Sequence edits in an antibody Fv designed against an HPr family phosphocarrier protein

Target, the HPr family phosphocarrier protein of a Lachnospiraceae bacterium: MLKKTVTIGMANGLDANEIAVLVQKSCKYSASVHLQIGTKKVNAKSIMGMLNICEAKGTEITLICDGSDEEKALNDIAAYIESGK

Starting Fv: VH: EVKLVESGGGLVAPGGSLKLSCAASGFTVNKYLMSWVRQTPEKRLEWVAYIFNTEGFTYYPDTVKGRFTISRDNAKNTLYLQMSSLKSEDTAIYYCIRITYNSSYWGQGTTLTVSS VL: DVLMTQTPLSLPVSLGDQASISCRSSQTSLDDDVDDEFEWYLQKPGQSPKLLIYRASERASGVPDRFSGSGSGTDFTLKISRVEAEDLGVYYCFQALDLPFTFGGGTKLEIK

Here is the predicted structure of the unmutated complex.
């Protein structure tokens, strides 16, 4: 299990479009992928759960990846959250 | 006030094509997850298309994959469903939907009938 | 695909009765930490479906407190504590646990 604190760098934060991309990226990995914001923990593979996230640019969140490809998942997903690319 | 108005339904022969439109007001379509759901004559609800972002991250169940295409025109604030190779089982009321985790807005629907 | 099985198919009631509708999914959440992708919809005659319950138990805005949802895993229940005439129509359960998202077959709530 790997954890990393990331800062949302996307101009629009985590709105519907960015959430859709995050879910698709997360689903490519066998590792579990979660975002934690304060006490709230959300499965990043769940589009409906992720739509509950309305966080602006500059918000810090914790990315949690656990599984055989956890390092690849963490690196890819963290880079997307921080840059929107 | 959020409003979704579907149009473009009608009677089509099997194998035909049709494009549905959904005019949105009260919000901008590119800021939300948009989708199409259909209701069959037997009253079953079936989710047929999702659009996740402006770059065409879309999803289709196998029943319509390769035949249906969801798209949007942000300048017109309009969602589309292009349907081709239509079959009798595609006969339904088609609803345009704006989704969030705690709300969904449904239009009044437009009816497609596929009949020989 | 996740199969959603609703029972009963038709539920005749008298006004003021308690009503209970069951829904069973063919599989649980893909992730044991998140069990909240389950919804209930009501379609009144001549209208489009409207969201009643999200995350299995949360009432959508404007939904009266006589509606309650419960359950987890594969078994979910919608209860109406006192049925009113405006509650008549077809109720659908819905899962967003796995793609494609799927609805139950519907339960028609009607007056005896």
């Amino acid at each position: 299990m790997l954890k990393k604190t990331v800062t949302i760098g996307m101009a629009n934060g985590l709105d519907a479009n960015e959430i859709a991309v995050l879910v698709q990226k997360s689903c490519k990995y066998s590792a579990s992928v979660h975002l934690q914001i304060g006490t709230k923990k959300v499965n990043a593979k769940s589009i409906m759960g992720m739509l509950n996230i309305c966080e602006a640019k500059g918000t810090e969140i914790t990315l949690i990846c656990d599984g055989s490809d956890e390092e690849k998942a963490l690196n890819d997903i963290a880079a997307y959250i921080e840059s929107g690319k | 006030e959020v409003k979704l108005v579907e149009s473009g339904g009608g009677l089509v022969a099997p194998g035909g094509s049709l494009k549905l439109s959904c005019a949105a007001s009260g919000f901008t379509v590119n800021k939300y997850l948009m989708s199409w759901v259909r209701q069959t004559p037997e009253k079953r609800l079936e989710w047929v298309a999702y659009i996740f972002n402006t770059e065409g991250f879309t999803y289709y169940p196998d029943t319509v994959k390769g035949r249906f295409t969801i798209s949007r025109d942000n300048a017109k604030n309009t969602l589309y469903l292009q349907m081709s190779s239509l079959k009798s089982e595609d006969t339904a009321i088609y609803y345009c939907i704006r989704i969030t985790y705690n709300s969904s807005y449904w239009g009044q629907g437009t009816t497609l009938t596929v009949s020989s | 695909d996740v199969l959603m099985t609703q029972t009963p198919l038709s539920l005749p009631v008298s006004l003021g009765d308690q009503a209970s509708i069951s829904c069973r999914s063919s599989q649980t959440s893909l992730d044991d930490d998140v069990d909240d992708e389950f919804e209930w919809y009501l379609q009144k005659p001549g209208q489009s479906p409207k969201l009643l319950i999200y995350r299995a138990s949360e009432r959508a805005s404007g939904v009266p407190d006589r509606f309650s949802g419960s359950g987890s895993g594969t078994d979910f229940t919608l209860k109406i504590s006192r049925v009113e005439a405006e509650d008549l129509g077809v109720y659908y359960c819905f899962q967003a646990l796995d793609l494609p998202f799927t609805f139950g077959g519907g339960t028609k709530l009607e007056i005896k």

The modelled site was largely helical. One stretch of the target contributed Ala16, Asn17, Ile19, Ala20, Val23, Gln24 and Cys27, and another Ile47, Met48, Gly49, Leu51 and Asn52. Strand residues His34, Lys41 and Asn43 and loop residues Asp15, Lys45 and Ser46 completed it. All structures and binding effects were model predictions, and experiments might show otherwise. Residues were numbered sequentially along each chain, and each mutant was compared with the best design so far, termed the parent sequence.

Mutant 1, light Asp33Asn with light Phe101Lys, underperformed the starting Fv in silico. The edits neutralized a carboxylate in CDR-L1 and replaced an aromatic ring in CDR-L3 with a charged side chain. Neither Fv could be placed reliably on the target, so contacts offered no explanation.

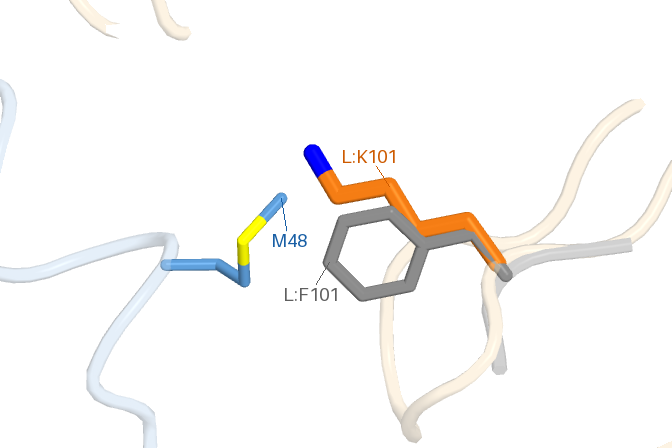
Light Phe101Lys near target Met48, with the parent laid onto the mutant pose; old side chains are gray, new ones orange and target residues blue. Here and below, any dashes link polar atoms that lie close in one sampled model; the text counts only contacts that most of the models share.

Light Asp35Glu, mutant 2, was predicted to be advantageous and became the parent sequence. Lengthening this CDR-L1 side chain by a methylene gave a complex with a defined orientation. Glu35 itself made no persistent contact with the target, so its effect was probably indirect.

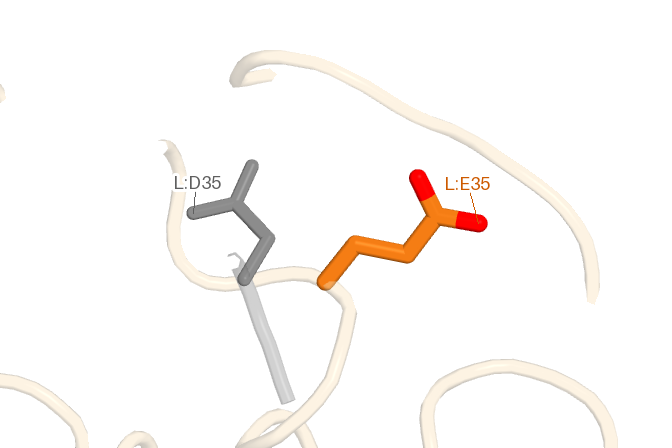
Light Asp35Glu, with no target residue close enough to draw.

The same exchange in CDR-L3, light Asp98Glu, left mutant 3 strongly disfavored by the calculation. Asp98 had not engaged the target consistently, yet the mutant lost its defined orientation, a result the contacts did not explain.

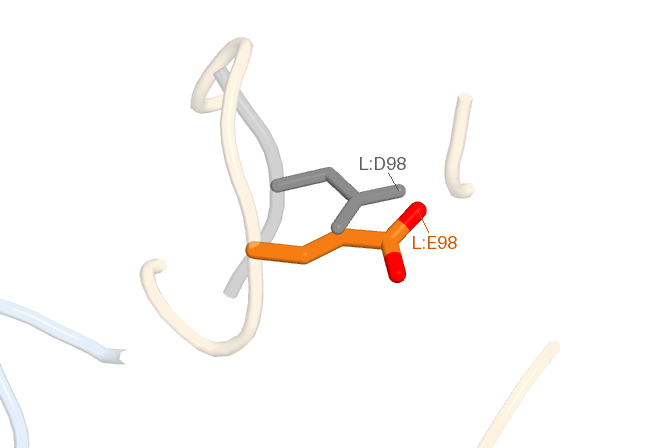
Light Asp98Glu, with no target residue in drawing range.

Mutant 4 combined heavy Lys31Gln with light Asp36Asn and was expected to be a much weaker binder. In the parent, heavy Lys31 only grazed target Ala16, and light Asp36 had no lasting target partner. With both charges replaced by amides the placement became uncertain, and neither edit could be singled out.

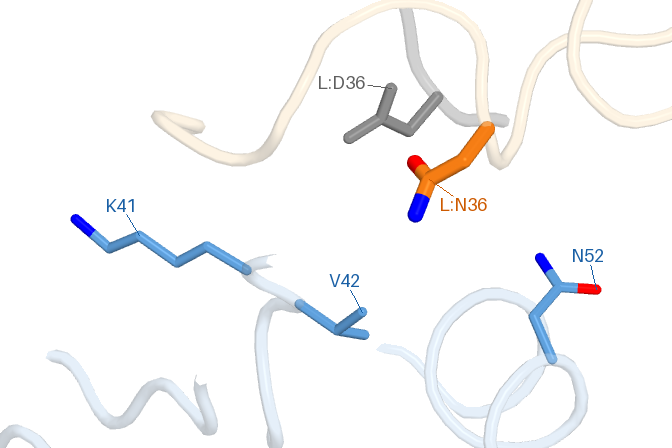
Light Asp36Asn with target Lys41, Val42 and Asn52.

With heavy Phe57Tyr and light Leu97Phe, mutant 5 underperformed badly in silico. Heavy Phe57 in CDR-H2 had rested against target Ala20 and Gln24, while light Leu97 in CDR-L3 had brushed target Ser46. The added hydroxyl or the larger ring may have been hard to accommodate, but no dependable pose was available to show this.

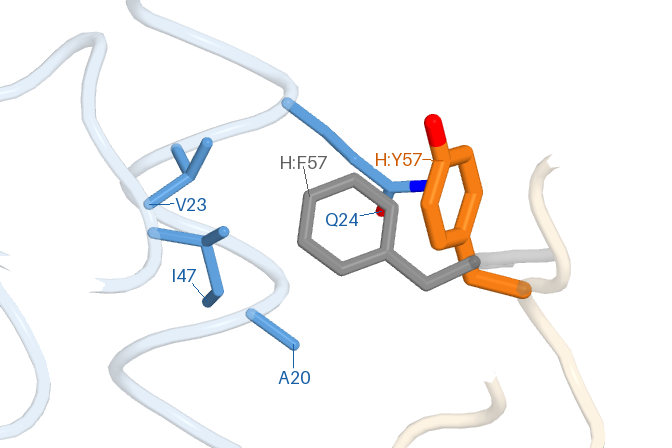
Heavy Phe57Tyr laid onto the parent pose, with target Ala20, Val23, Gln24 and Ile47.

The calculation disfavored mutant 6, which carried heavy Tyr101Phe, light Asp31Thr and light Phe101Tyr. Heavy Tyr101 in CDR-H3 had lain against target Leu51 and Asn52, whereas light Asp31 and Phe101 had only skimmed target Ser32 and Ile47, respectively. The mutant could not be positioned with confidence, leaving the cause unresolved.

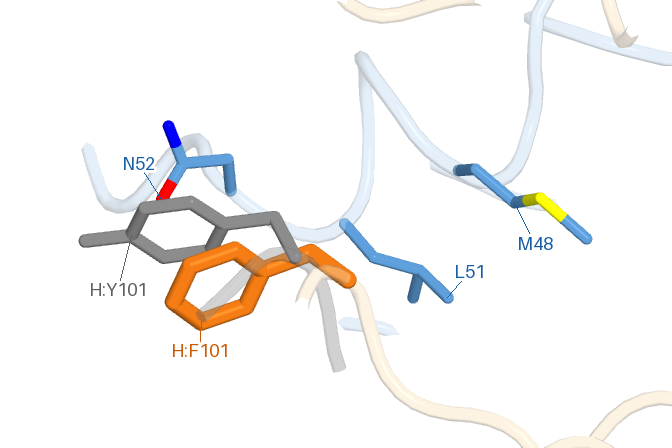
Heavy Tyr101Phe with target Met48, Leu51 and Asn52.

Heavy Lys31Ile, Tyr50Ile and Phe52Leu, together forming mutant 7, were predicted to be severely damaging. Of the replaced residues, only Phe52 in CDR-H2 had been well engaged, covering target Ala20, Ile47 and Leu51. Removing neighboring aromatic rings may have reshaped the binding surface, although the mutant gave no reliable pose.

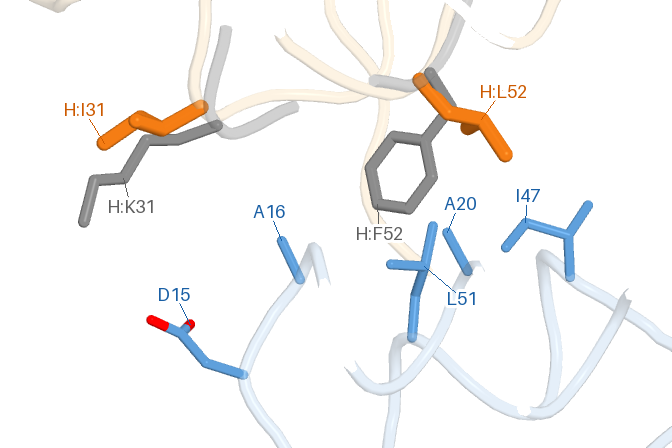
Heavy Phe52Leu and Lys31Ile laid onto the parent pose, with target Asp15, Ala16, Ala20, Ile47 and Leu51.

Mutant 8 joined heavy Phe52Leu, heavy Ile99Thr and light Asp98Glu; it outperformed the parent sequence in silico and replaced it. Heavy Leu52 retained the ring's nonpolar partners and also reached target Ala16, suggesting that an aliphatic side chain suited this patch. Heavy Thr99 in CDR-H3 met target Met48 as isoleucine had, and light Glu98 made no regular contact. Elsewhere, light Asp32 gained packing against target His34, and light Glu37 lost it with target Met48. Phe52Leu and Asp98Glu had both appeared in strongly disfavored mutants, so context evidently mattered, and no single edit could be credited.

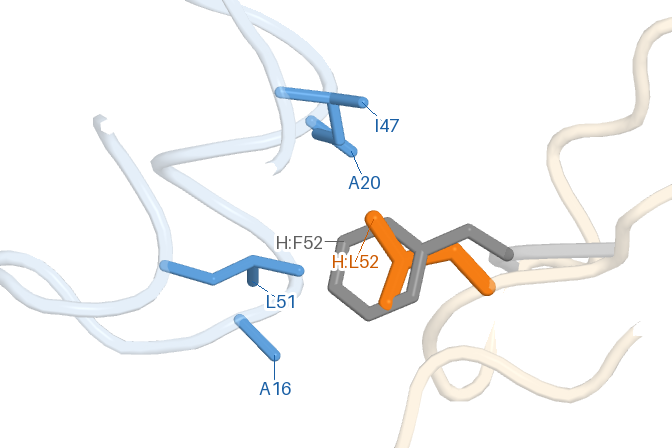
Heavy Phe52Leu with target Ala16, Ala20, Ile47 and Leu51.

On introducing heavy Asn53Gly and Thr54Asn in mutant 9, the modelled interface improved, and both edits were kept. Asn53 had packed against and hydrogen-bonded to target Asn17, which Gly53 hardly reached. Instead, heavy Asn54 and Glu55 formed hydrogen bonds to that residue involving backbone atoms, and heavy Tyr50 settled against target Ile47. The flexibility of glycine may have helped CDR-H2 adjust around this polar spot.

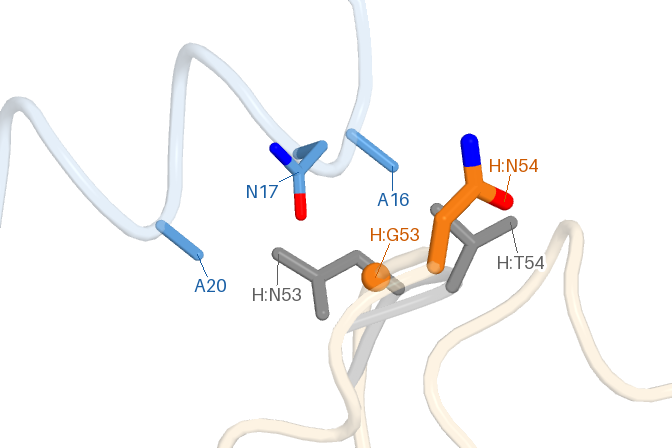
Heavy Asn53Gly and Thr54Asn with target Ala16, Asn17 and Ala20.

Mutant 10, light Asp32Val, was expected to be a weaker binder. The aspartate had hydrogen-bonded to target His34 and Asn43, which a valine side chain could not do. Heavy Leu52 also lost its packing with target Leu51, heavy Glu55 its bond to target Asn17, and light Leu30 its packing with target Lys45. Removing a polar anchor without replacement probably loosened the wider interface.

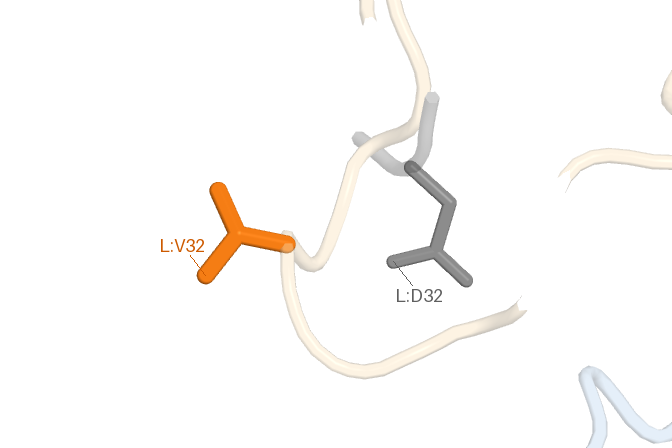
Light Asp32Val, with the parent laid onto the mutant pose and no target residue near enough to draw.

Heavy Tyr101Ser and light Asp36Ser, in mutant 11, were predicted to be damaging. Heavy Ser101 still met target Asn52, and light position 36 remained disengaged. The losses lay elsewhere: heavy Glu55 and light Asp32 gave up hydrogen bonds to target Asn17 and Asn43, respectively, and light Leu30 no longer leaned on target Lys45. This suggested an indirect effect of one or both edits.

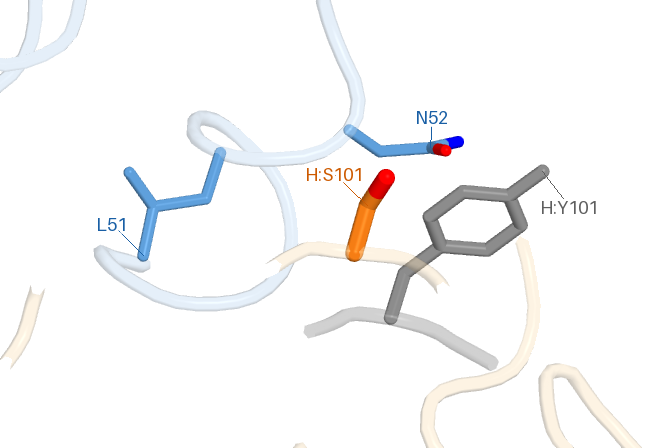
Heavy Tyr101Ser with target Leu51 and Asn52.

Light Glu58Asn in CDR-L2, mutant 12, was predicted to be tolerated, with little net change, and was not retained. Neither side chain engaged the target steadily. Nearby, light Arg55 lost both a close approach to the like-charged target Lys40 and a hydrogen bond to target Asn52, changes that may have cancelled out.

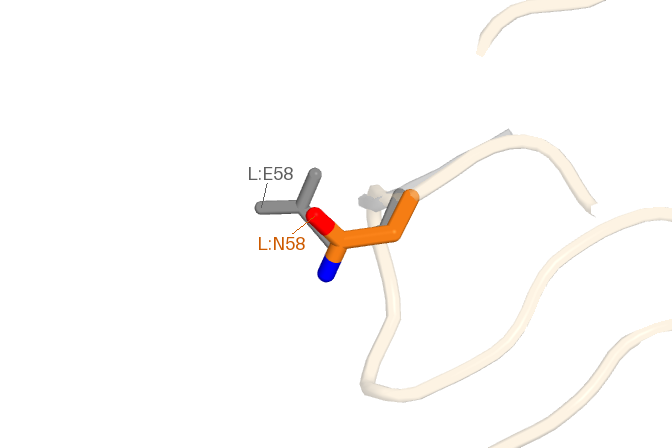
Light Glu58Asn, with no target residue close enough to show.

Mutant 13, carrying light Asp32Pro, Ala56Val and Pro100Ser, was favored by the calculation and became the parent sequence. None of the new side chains held a target contact, and the bonds from light position 32 to target His34 and Asn43 were again lost. This time, however, the pose shifted, bringing light Asp31 and Val34 against target Lys41, with Asp31 forming a salt bridge. That attachment may have outweighed the losses, which included the heavy Glu55 bond to target Asn17 and heavy Phe57 packing with target Ala20 and Val21. Which edit caused the shift was not established.

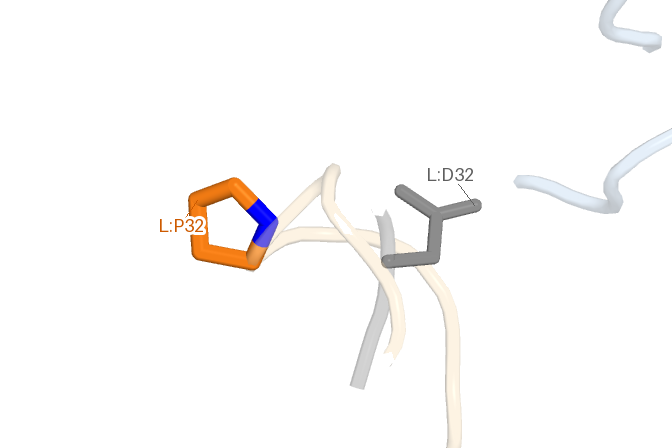
Light Asp32Pro, with the parent laid onto the mutant pose and no target residue in drawing range.

Light Asp36Ser with light Leu99Thr gave mutant 14, which was expected to be a stronger binder and was carried forward. Position 36 again had no stable target partner. In CDR-L3, Leu99 had pressed against target Cys27, whereas the smaller, more polar threonine made only glancing contact with target Val23, Cys27, Lys45 and Ile47. These contacts did not clearly account for the gain.

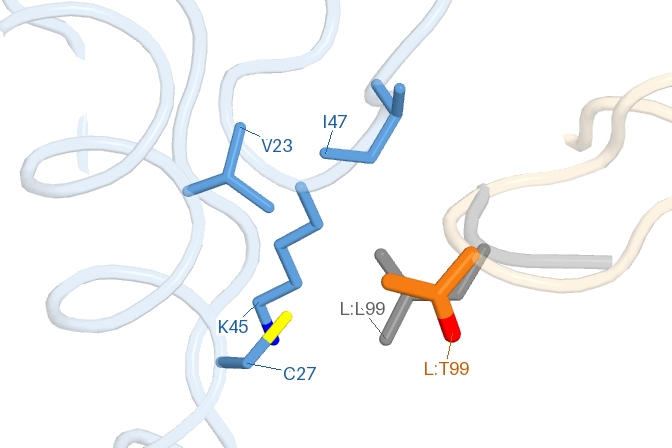
Light Leu99Thr with target Val23, Cys27, Lys45 and Ile47.

With heavy Leu33Thr and light Asp31Asn in mutant 15, the modelled interface deteriorated sharply. Heavy Leu33 in CDR-H1 had covered target Ile47 and Leu51, but threonine scarcely reached Leu51, and neutral light Asn31 could not keep the salt bridge to target Lys41. Heavy Leu52 and Tyr101 also lost their packing with target Leu51, while heavy Phe57 moved from target Ile47 to Ala20 and Val21, and heavy Tyr59 met Ile47 instead. Either edit, or both, could have been responsible.

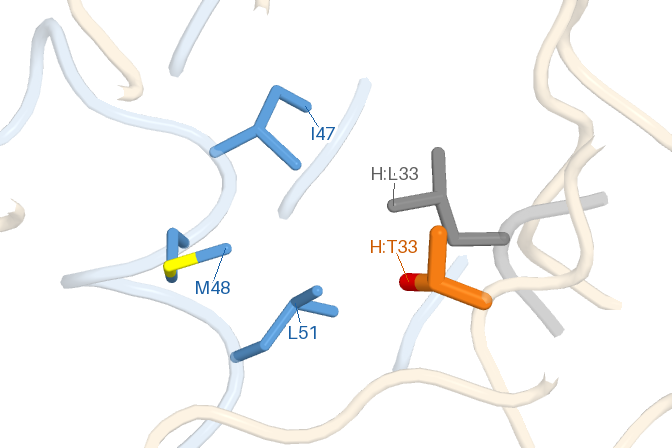
Heavy Leu33Thr with target Ile47, Met48 and Leu51.

Mutant 16, heavy Leu52Ser with light Phe101Leu, underperformed by a wide margin in silico. Heavy Leu52 had bridged target Ala20 and Leu51, whereas serine merely grazed Ala20. Light Leu101 kept the ring's contact with target Met48 but not with Ile47. Light Phe94 gained contact with target Met48, but heavy Phe57 lost target Ile47, and light Glu98 lost its packing with target Lys45 and its main-chain hydrogen bond to Ile47. The smaller side chains probably left the hydrophobic patch poorly covered.

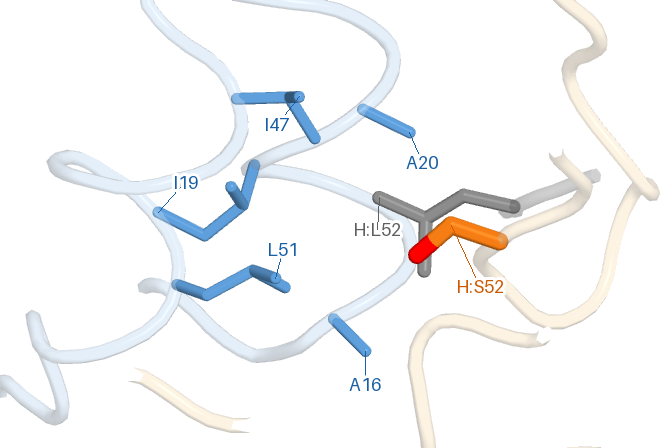
Heavy Leu52Ser with target Ala16, Ile19, Ala20, Ile47 and Leu51.

The best design overall was mutant 14, which far outperformed the starting Fv in silico and had a confidently predicted interface. It carried heavy Phe52Leu, Asn53Gly, Thr54Asn and Ile99Thr, and light Asp32Pro, Asp35Glu, Asp36Ser, Ala56Val, Asp98Glu, Leu99Thr and Pro100Ser.

Final Fv: VH: EVKLVESGGGLVAPGGSLKLSCAASGFTVNKYLMSWVRQTPEKRLEWVAYILGNEGFTYYPDTVKGRFTISRDNAKNTLYLQMSSLKSEDTAIYYCIRTTYNSSYWGQGTTLTVSS VL: DVLMTQTPLSLPVSLGDQASISCRSSQTSLDPDVESEFEWYLQKPGQSPKLLIYRVSERASGVPDRFSGSGSGTDFTLKISRVEAEDLGVYYCFQALETSFTFGGGTKLEIK

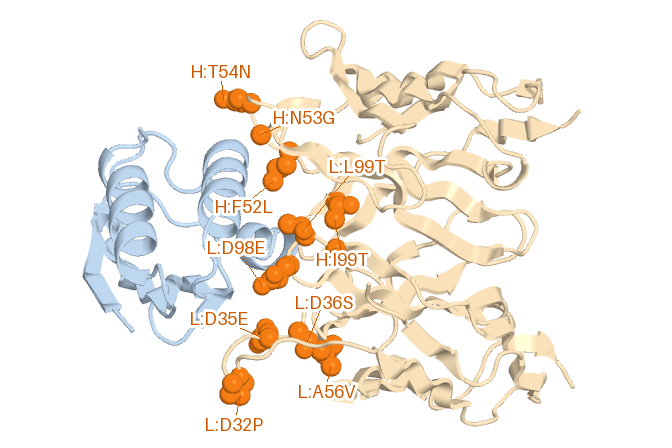
The whole final complex, with the target pale blue, the Fv pale orange and side chains differing from the start as orange spheres.

The predictions favored a binder that surrounded target Ile47, Met48 and Leu51 with largely nonpolar side chains. Heavy Leu33, Tyr50, Leu52, Phe57 and Tyr101 and light Phe101 supplied this cover, which extended to target Ala20, Val23, Gln24 and Asn52. Heavy Thr99 and light Glu37 and Ala96 also closed around target Met48. Polar partners suited the margins: heavy Asn54 for target Asn17, an acidic light Asp31 for target Lys41, supported by light Asp33 and Val34, and light Glu98 for target Asn43, Lys45 and the Ile47 backbone.

The calculation disfavored mutants with small polar residues at heavy positions 33, 52 or 101, tyrosine at heavy 57, or replacements of light Asp31 or Phe101, although each was tested only alongside other edits. Giving up the hydrogen bonds of light Asp32 was favored only when CDR-L1 also gained a new attachment at target Lys41.